# Designing a nanobody against a Deinococcus DUF402 protein

The surface this nanobody covers is a stretch of β-strands and neighbouring loops, with exposed aromatic and aliphatic side chains beside a group of acidic ones. It belongs to a DUF402 domain-containing protein from Deinococcus sp. AJ005.

Target sequence: MNTPLIGMLLGQSLTVMDTGYRWISYIPEGTKHALLVMLDTSGSPLQLYVDVGERTGVGEGGLPWIDDLYLDVTANCAVLPDGRWRVMDTEIIDQDELETALLNGKITQAQFDLAWTEARKIDDALQNNHFEPVEIVRQ

Starting nanobody: QVQLQESGGGLVQAGGSLRLSCAASGNTRKILFMGWYRQAPGKEREFVAGIDLSRTDYADSVKGRFTISRDNAKNTVYLQMNSLKPEDTAVYYCAAIRPFTDSYYWGQGTQVTVSS

Modelled complex:
């Protein structure tokens, strides 16, 4: 049985704006997505950004990567009094870039359909608070 | 894979104004953060102003005097610098971050000199 252990690698934390705001990246290996969490100075999530890709992997030096397919899913997030995170609103973005890429022959119809299938799965999972990468980054 | 080019620096009298520009080229569609940093002689590089999807922010020393803005259609960020002081003299660097990276992309810098 292939387990999610390979896909549980946390990415990097990068301090942004030098004011204590941080970005945490998580790219689970062997999936079609990557999660970026934008944290405020208290460590509370301000926004989620999920990149949709054809595949993910681990490169030189153990650094994870994703083969981007244009679409992203963004979400606002809040912290409940008990410390759980709640996704509020979601949006699939960059649809025009995906359409242009298909028309210009940069991607195939199969890649176009894959991007949409994955984006819709991510959007649904986020709206139902069942997107596993969010829970992994929270812990 | 992102190149940043600053412009608009120069010599200005104290109390004057300058507008810096930074144009991004290359893989620009996923630049989530753009901002300005500065470095005076003998000092470490310090944050000046930045803008991302959620917010804008400024160093305390420039609040009320500097304004950052971004034109996504042109992949360009601007820094409007008003009420300039000699202490603002520095090389100003444009910075950008794409998602899922461990570091910033940097421009070459543009000199701002404020004479008293």
């Amino acid at each position: 049985m292939n387990t999610p252990l390979i896909g549980m690698l946390l990415g990097q934390s990068l301090t942004v704006m030098d004011t204590g705001y941080r970005w945490i990246s998580y790219i689970p290996e062997g999936t079609k997505h990557a999660l970026l969490v934008m944290l405020d100075t208290s460590g509370s999530p301000l926004q989620l950004y999920v990149d949709v890709g054809e595949r993910t992997g681990v490169g030189e030096g153990g650094l994870p990567w994703i083969d981007d397919l244009y679409l992203d899913v963004t979400a606002n997030c809040a912290v409940l009094p008990d410390g759980r995170w709640r996704v509020m609103d979601t949006e699939i973005i960059d649809q025009d870039e995906l359409e242009t890429a298909l028309l210009n022959g940069k991607i195939t119809q199969a890649q176009f359909d894959l991007a949409w299938t994955e984006a819709r799965k991510i959007d649904d999972a986020l709206q139902n608070n069942h997107f596993e990468p969010v829970e992994i980054v929270r812990q | 894979q992102v190149q940043l080019q600053e412009s608009g620096g120069g010599l200005v009298q104290a109390g004057g104004s300058l507008r810096l520009s930074c144009a991004a080229s290359g893989n620009t569609r996923k630049i989530l953060f753009m901002g300005w940093y500065r470095q005076a002689p003998g000092k470490e590089r310090e944050f000046v102003a930045g803008i991302d999807l959620s917010r804008t922010d400024y160093a305390d020393s420039v609040k009320g005097r500097f304004t950052i803005s971004r034109d996504n259609a042109k992949n360009t960020v601007y820094l409007q610098m008003n009420s300039l002081k000699p202490e603002d003299t520095a090389v100003y660097y444009c910075a950008a971050i794409r998602p899922f990276t461990d570091s910033y992309y940097w421009g070459q810098g543009t000199q701002v000199t404020v004479s008293s």

All structures here are computed rather than measured, so read every effect on binding as a prediction. Numbering is sequential along each chain, without an antibody scheme. Each trial makes replacements in the current lead, the best nanobody so far, and is compared with it.

## The strand face and its acidic edge

Trial 1 makes L53→T/P99→I, and the modelled interface deteriorates sharply. In the starting design, L53 in CDR2 rests against target Q47, and P99 in CDR3 against target Y49. The variant cannot be placed reliably. Both new residues are β-branched, and losing proline frees the backbone, so altered loop shapes are one possible cause.

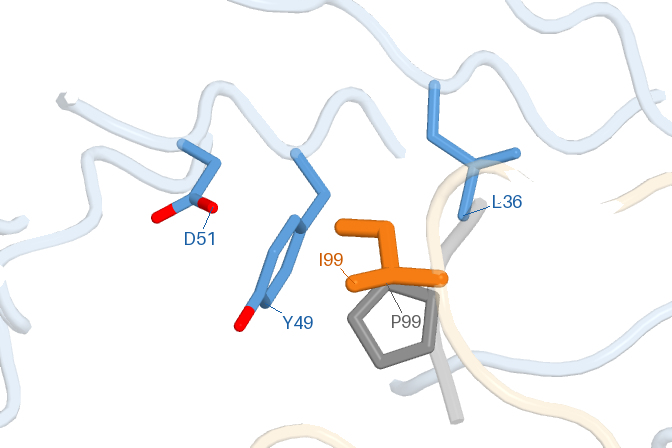
P99→I near target L36, Y49 and D51, with the old side chain in gray, the new one in orange and target residues in blue. The close-ups each come from a single predicted structure, whose polar contacts are dashed; a bond that most other predictions lack is treated as absent in the text.

Trial 2, K30→Y/P99→Y/F100→V, is far inferior by the score. Binder K30 in CDR1 normally forms salt bridges with target D51, D68 and D72, while binder F100 lies among target S25, I27, A34, L35, L36, Y49 and D51. No dependable binding mode emerges. Tyrosine lacks lysine's charge and valine fills less space than phenylalanine, but the bulky replacement at 99 could also contribute.

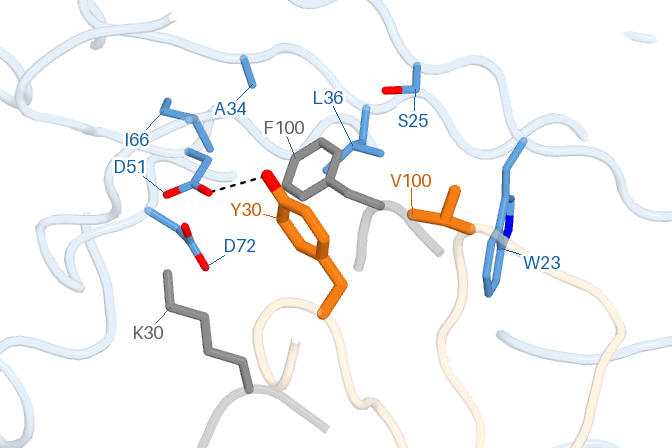
F100→V and K30→Y, with target residues including S25, L36, D51 and D72.

## The loop beside the target's tryptophan

In trial 3, I51→L/D57→N/T101→V is predicted to weaken binding. Binder positions 51 and 101 only graze the target before and after. The new N57 in CDR2 gains hydrogen bonds with target T19 and Y21, yet binder F33 loses its packing with target M17, and binder P99 with target Y49. Those losses may outweigh the contacts gained here and elsewhere.

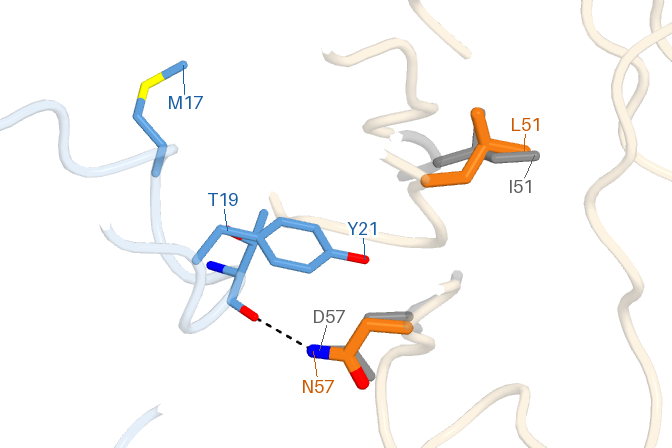
D57→N and I51→L beside target M17, T19 and Y21.

With F33→L/R55→T in trial 4, the modelled interface deteriorates. The ring of F33 in CDR1 covers target V16, M17 and W23 in the current lead, and R55 in CDR2 leans on target Y21. Shorter side chains may fail to span those surfaces, although the variant's placement is too uncertain to confirm this.

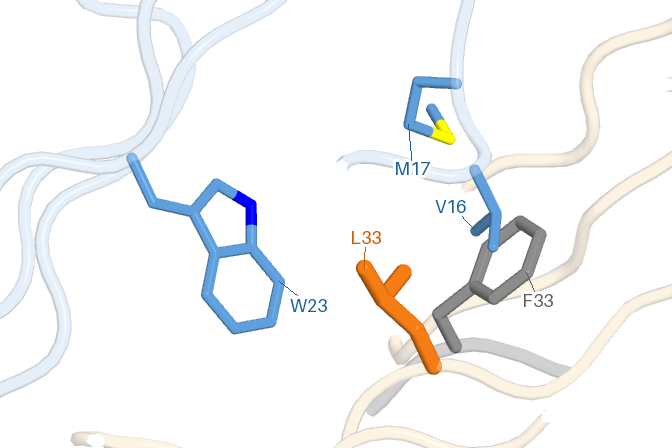
F33→L next to target V16, M17 and W23.

Trial 5 combines I51→F/I97→K/Y104→N and is inferior by the score. Binder F51 finds no lasting contact. In CDR3, K97 still reaches target L14 and W23 but loses target V16, while N104 gives up the hydrogen bond to the target T15 backbone and only brushes target L14. Putting a charge on this nonpolar patch while removing a ring plausibly costs packing.

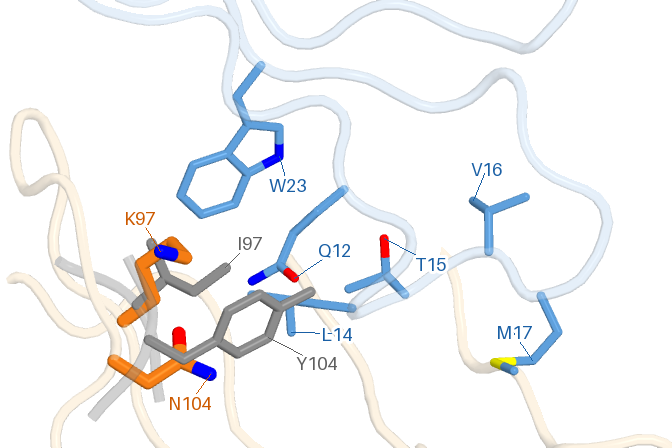
I97→K and Y104→N, with target residues including L14, T15, V16 and W23.

L32→G/S54→Q/Y104→G, in trial 6, is predicted to weaken binding greatly. Binder L32 ordinarily sits against target W23 and Y49, and binder Y104 against target L14, whereas binder S54 hardly meets target Q47. The variant has no convincing docked position. Two glycines remove packing surface and add flexibility, which seems a likelier explanation than the change at 54.

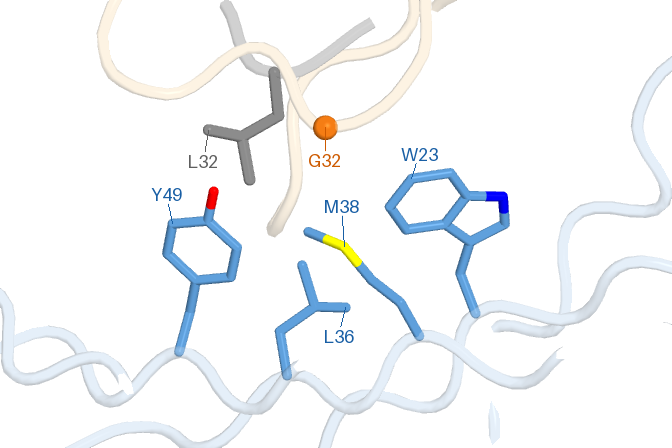
L32→G among target W23, L36, M38 and Y49.

Trial 7 introduces D57→N/I97→V/R98→K, and the modelled interface improves, making this the current lead. Binder N57 now packs against target Y21, where the aspartate only skimmed target M17 and T19. The smaller binder V97 keeps target W23 but lets go of target L14 and V16, and binder K98 makes a faint new contact with target W23. Binder L53 also reaches target M38. The loops may be settling more comfortably, but no single replacement can take the credit, and D57→N was also part of the losing trial 3.

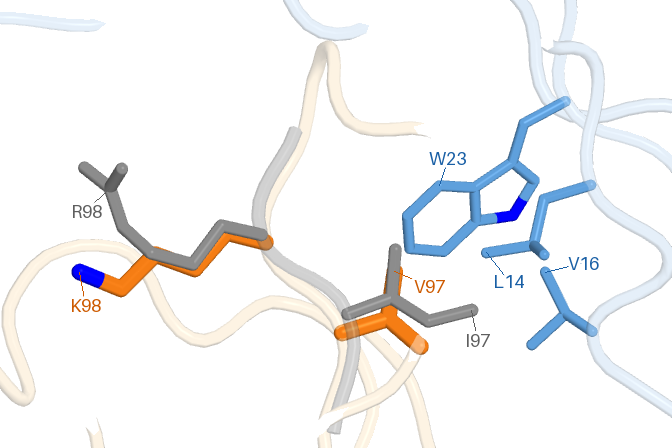
I97→V and R98→K near target L14, V16 and W23.

## CDR2 and CDR3 across the strands

Trial 8, P99→A/T101→E/D102→T, is about level by the score and is not carried forward. Binder A99 meets target Y49 as proline did, and binder positions 101 and 102 remain marginal. Binder R29 loses packing with target E97, and binder K30 its salt bridge to target D72, with no evident net cost. Alanine appears tolerable at 99.

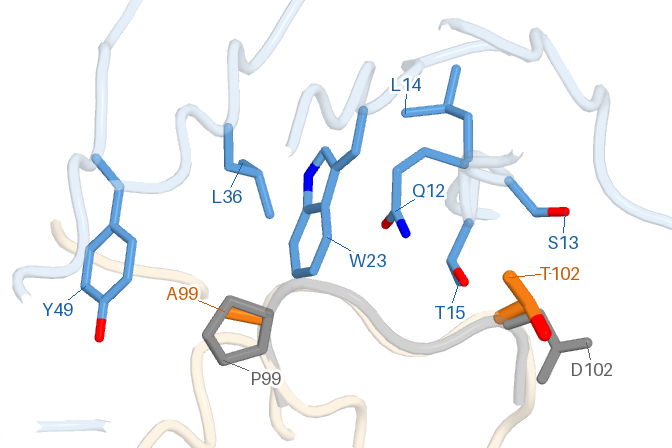
D102→T and P99→A, with target residues including Q12, L14 and Y49.

For trial 9, D52→Q/S54→N/D102→T is predicted to strengthen binding, and all three enter the current lead. Binder D52 had only glancing contacts, but Q52 packs against target M17, W23 and M38 and hydrogen-bonds to target W23 and Q47. Glutamine is longer and uncharged, which should suit a largely nonpolar site with a few polar partners. Binder N54 stays at the fringe of target Q47, and binder T102 settles against target Q12. The contacts point to Q52 as the main contributor, though it is not tested alone.

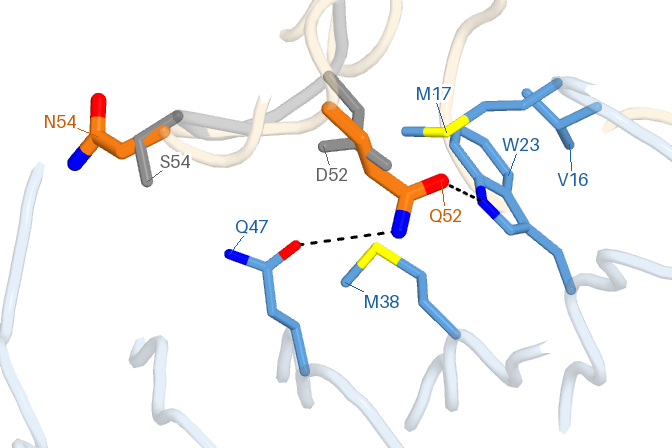
D52→Q and S54→N beside target V16, M17, W23, M38 and Q47.

Trial 10 makes N57→D/V97→L and is inferior by the score. Binder D57 keeps target M17 and adds packing and a hydrogen bond with target Y21, while binder L97 extends beyond target W23 to target L14 and V16. These gains do not explain the result, a reminder that a design can touch more of the target and still fare worse.

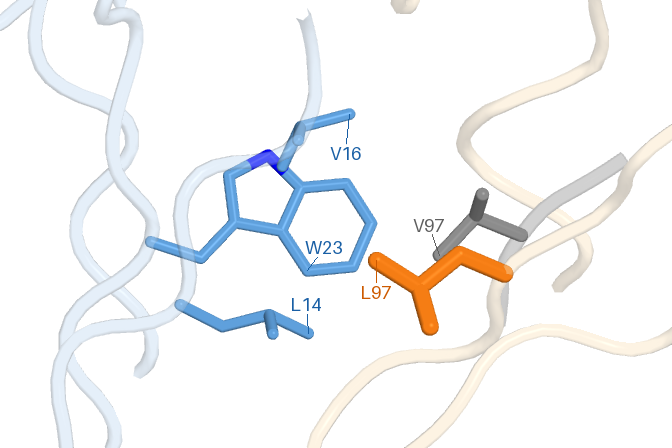
V97→L next to target L14, V16 and W23.

## CDR1 and the CDR3 tip

The replacements in trial 11 are R55→K/F100→L/T102→P, and the modelled interface deteriorates severely. In the current lead, binder R55 lies along target L46 and Q47, binder T102 meets target Q12, and binder F100 occupies its broad site on the strands. The variant gives no trustworthy arrangement. Leucine may be a poor substitute for a flat ring, and proline at 102 could distort the loop carrying it.

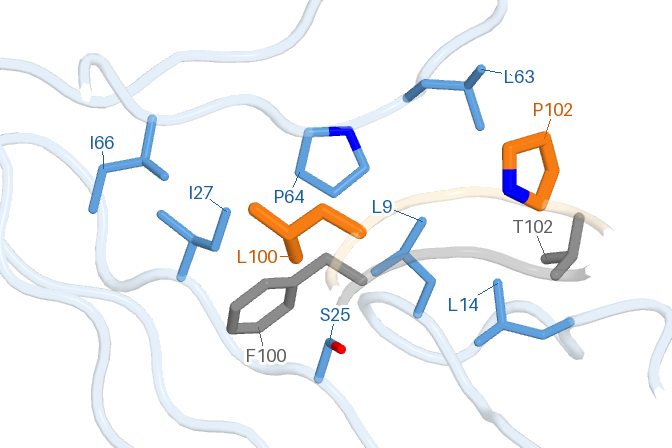
F100→L and T102→P, with target residues including L9, L14, S25 and I27.

In trial 12, R29→S/P99→A/S103→E leaves predicted binding essentially unchanged, so the current lead stays. Serine at binder position 29 gives up the salt bridges to target D68 and E97 and the packing against target Y70. Binder A99 retains target Y49, and binder E103 loses a faint contact with target L14. R29 thus seems less important than its contacts suggest, unless the other replacements compensate. Exposed salt bridges often contribute little because water competes for both charges.

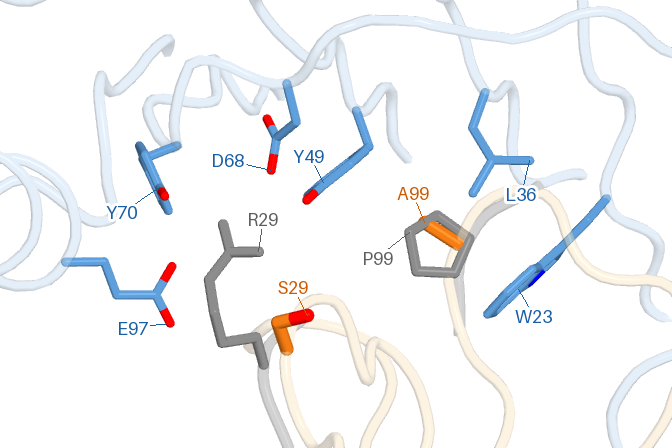
P99→A and R29→S, with target residues including Y49, D68, Y70 and E97.

K30→R/F100→V, trial 13, is far inferior by the score. The complex is too uncertain for its contacts to be read. Arginine preserves the charge that binder K30 offers target D51, D68 and D72, though in a different shape, and valine removes the ring that reached from target I27 to target Y49. Compared with trial 2, keeping a positive charge at 30 and proline at 99 is not enough to rescue a design with V100.

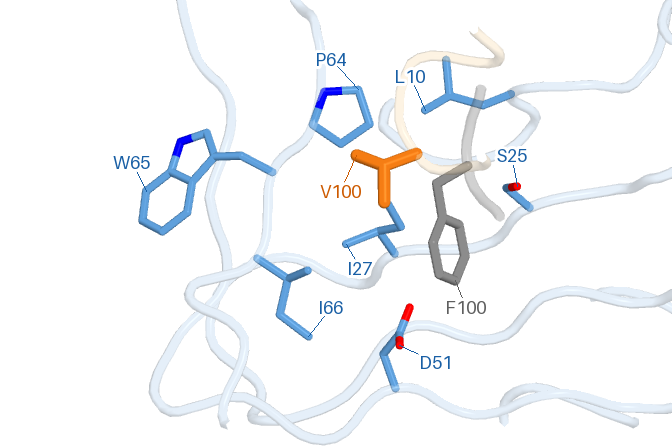
F100→V, with target residues including S25, I27, D51 and I66.

Trial 14 applies K98→N/P99→L/T102→D, which is predicted to weaken binding substantially. Binder L99 trades proline's contact with target Y49 for packing against target W23 and L36, plus a backbone hydrogen bond to that tryptophan. Binder N98 and D102 make little or no contact. The whole nanobody shifts, and despite some new contacts, its L32 and F33 both come off target W23. The larger residue at 99 may be displacing CDR1.

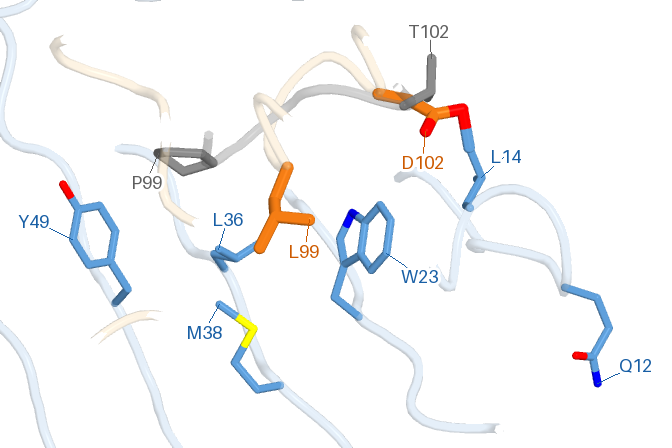
P99→L and T102→D, with target residues including Q12, W23, L36 and Y49.

Trial 15, T28→I/P99→A, is superior by the score and becomes the current lead. Binder position 28 has no stable target contact with either side chain, and binder A99 keeps target Y49. Nearby, binder K30 gains a hydrogen bond to target Y49, and binder L32 reaches target M38. Since P99→A appeared in two neutral trials, I28 may help indirectly by shaping CDR1, or the earlier companion replacements may have masked a benefit of alanine.

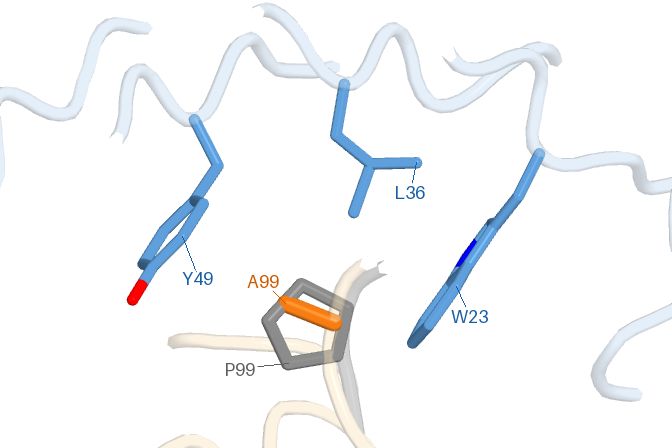
P99→A beside target W23, L36 and Y49.

With L32→E/Q52→N in trial 16, the modelled interface deteriorates drastically. Both original side chains pack against target W23 and M38, and the variant cannot be docked with confidence. Glutamate probably brings a charge into a nonpolar contact, while asparagine may be too short to reproduce glutamine's hydrogen bonds to target W23 and Q47.

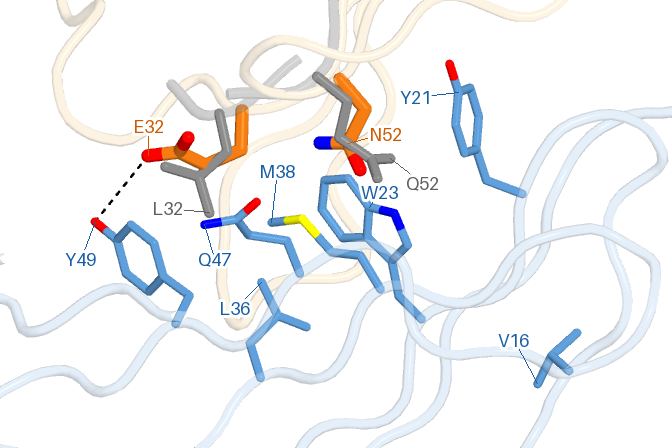
Q52→N and L32→E, with target residues including W23, M38, Q47 and Y49.

## The interface as a whole

The best design comes from trial 15 and is far superior to the start by the score, with a confidently predicted interface. It carries T28→I/D52→Q/S54→N/D57→N/I97→V/R98→K/P99→A/D102→T.

Final nanobody: QVQLQESGGGLVQAGGSLRLSCAASGNIRKILFMGWYRQAPGKEREFVAGIQLNRTNYADSVKGRFTISRDNAKNTVYLQMNSLKPEDTAVYYCAAVKAFTTSYYWGQGTQVTVSS

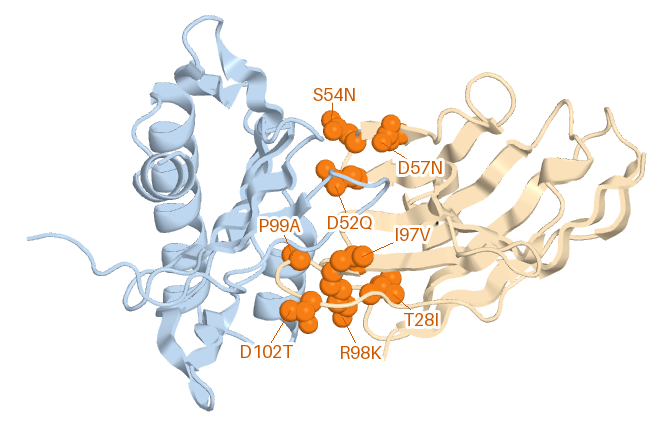
The final complex, with the target in pale blue, the binder in pale orange and side chains that differ from the start as orange spheres.

The predictions favor a binder that covers target W23, M38 and Y49 and the adjoining loop with nonpolar side chains, here L32 and F33, and sets an aromatic F100 against the strands. They also favor binder K30 facing the target's aspartate cluster, and a neutral Q52 long enough to combine packing with hydrogen bonds. Around that core, the preferred binder has N57 near target Y21, compact residues such as V97 and A99, and Y104 hydrogen-bonded to the backbone of target T15. Binder R29 looks more negotiable.

Because replacements always come in groups, each preference is an inference. With that limit, the predictions argue against removing the binder's rings at 33, 100 or 104, placing a bulky residue at 99, or putting charge at 32 or 97, where the target presents a nonpolar surface.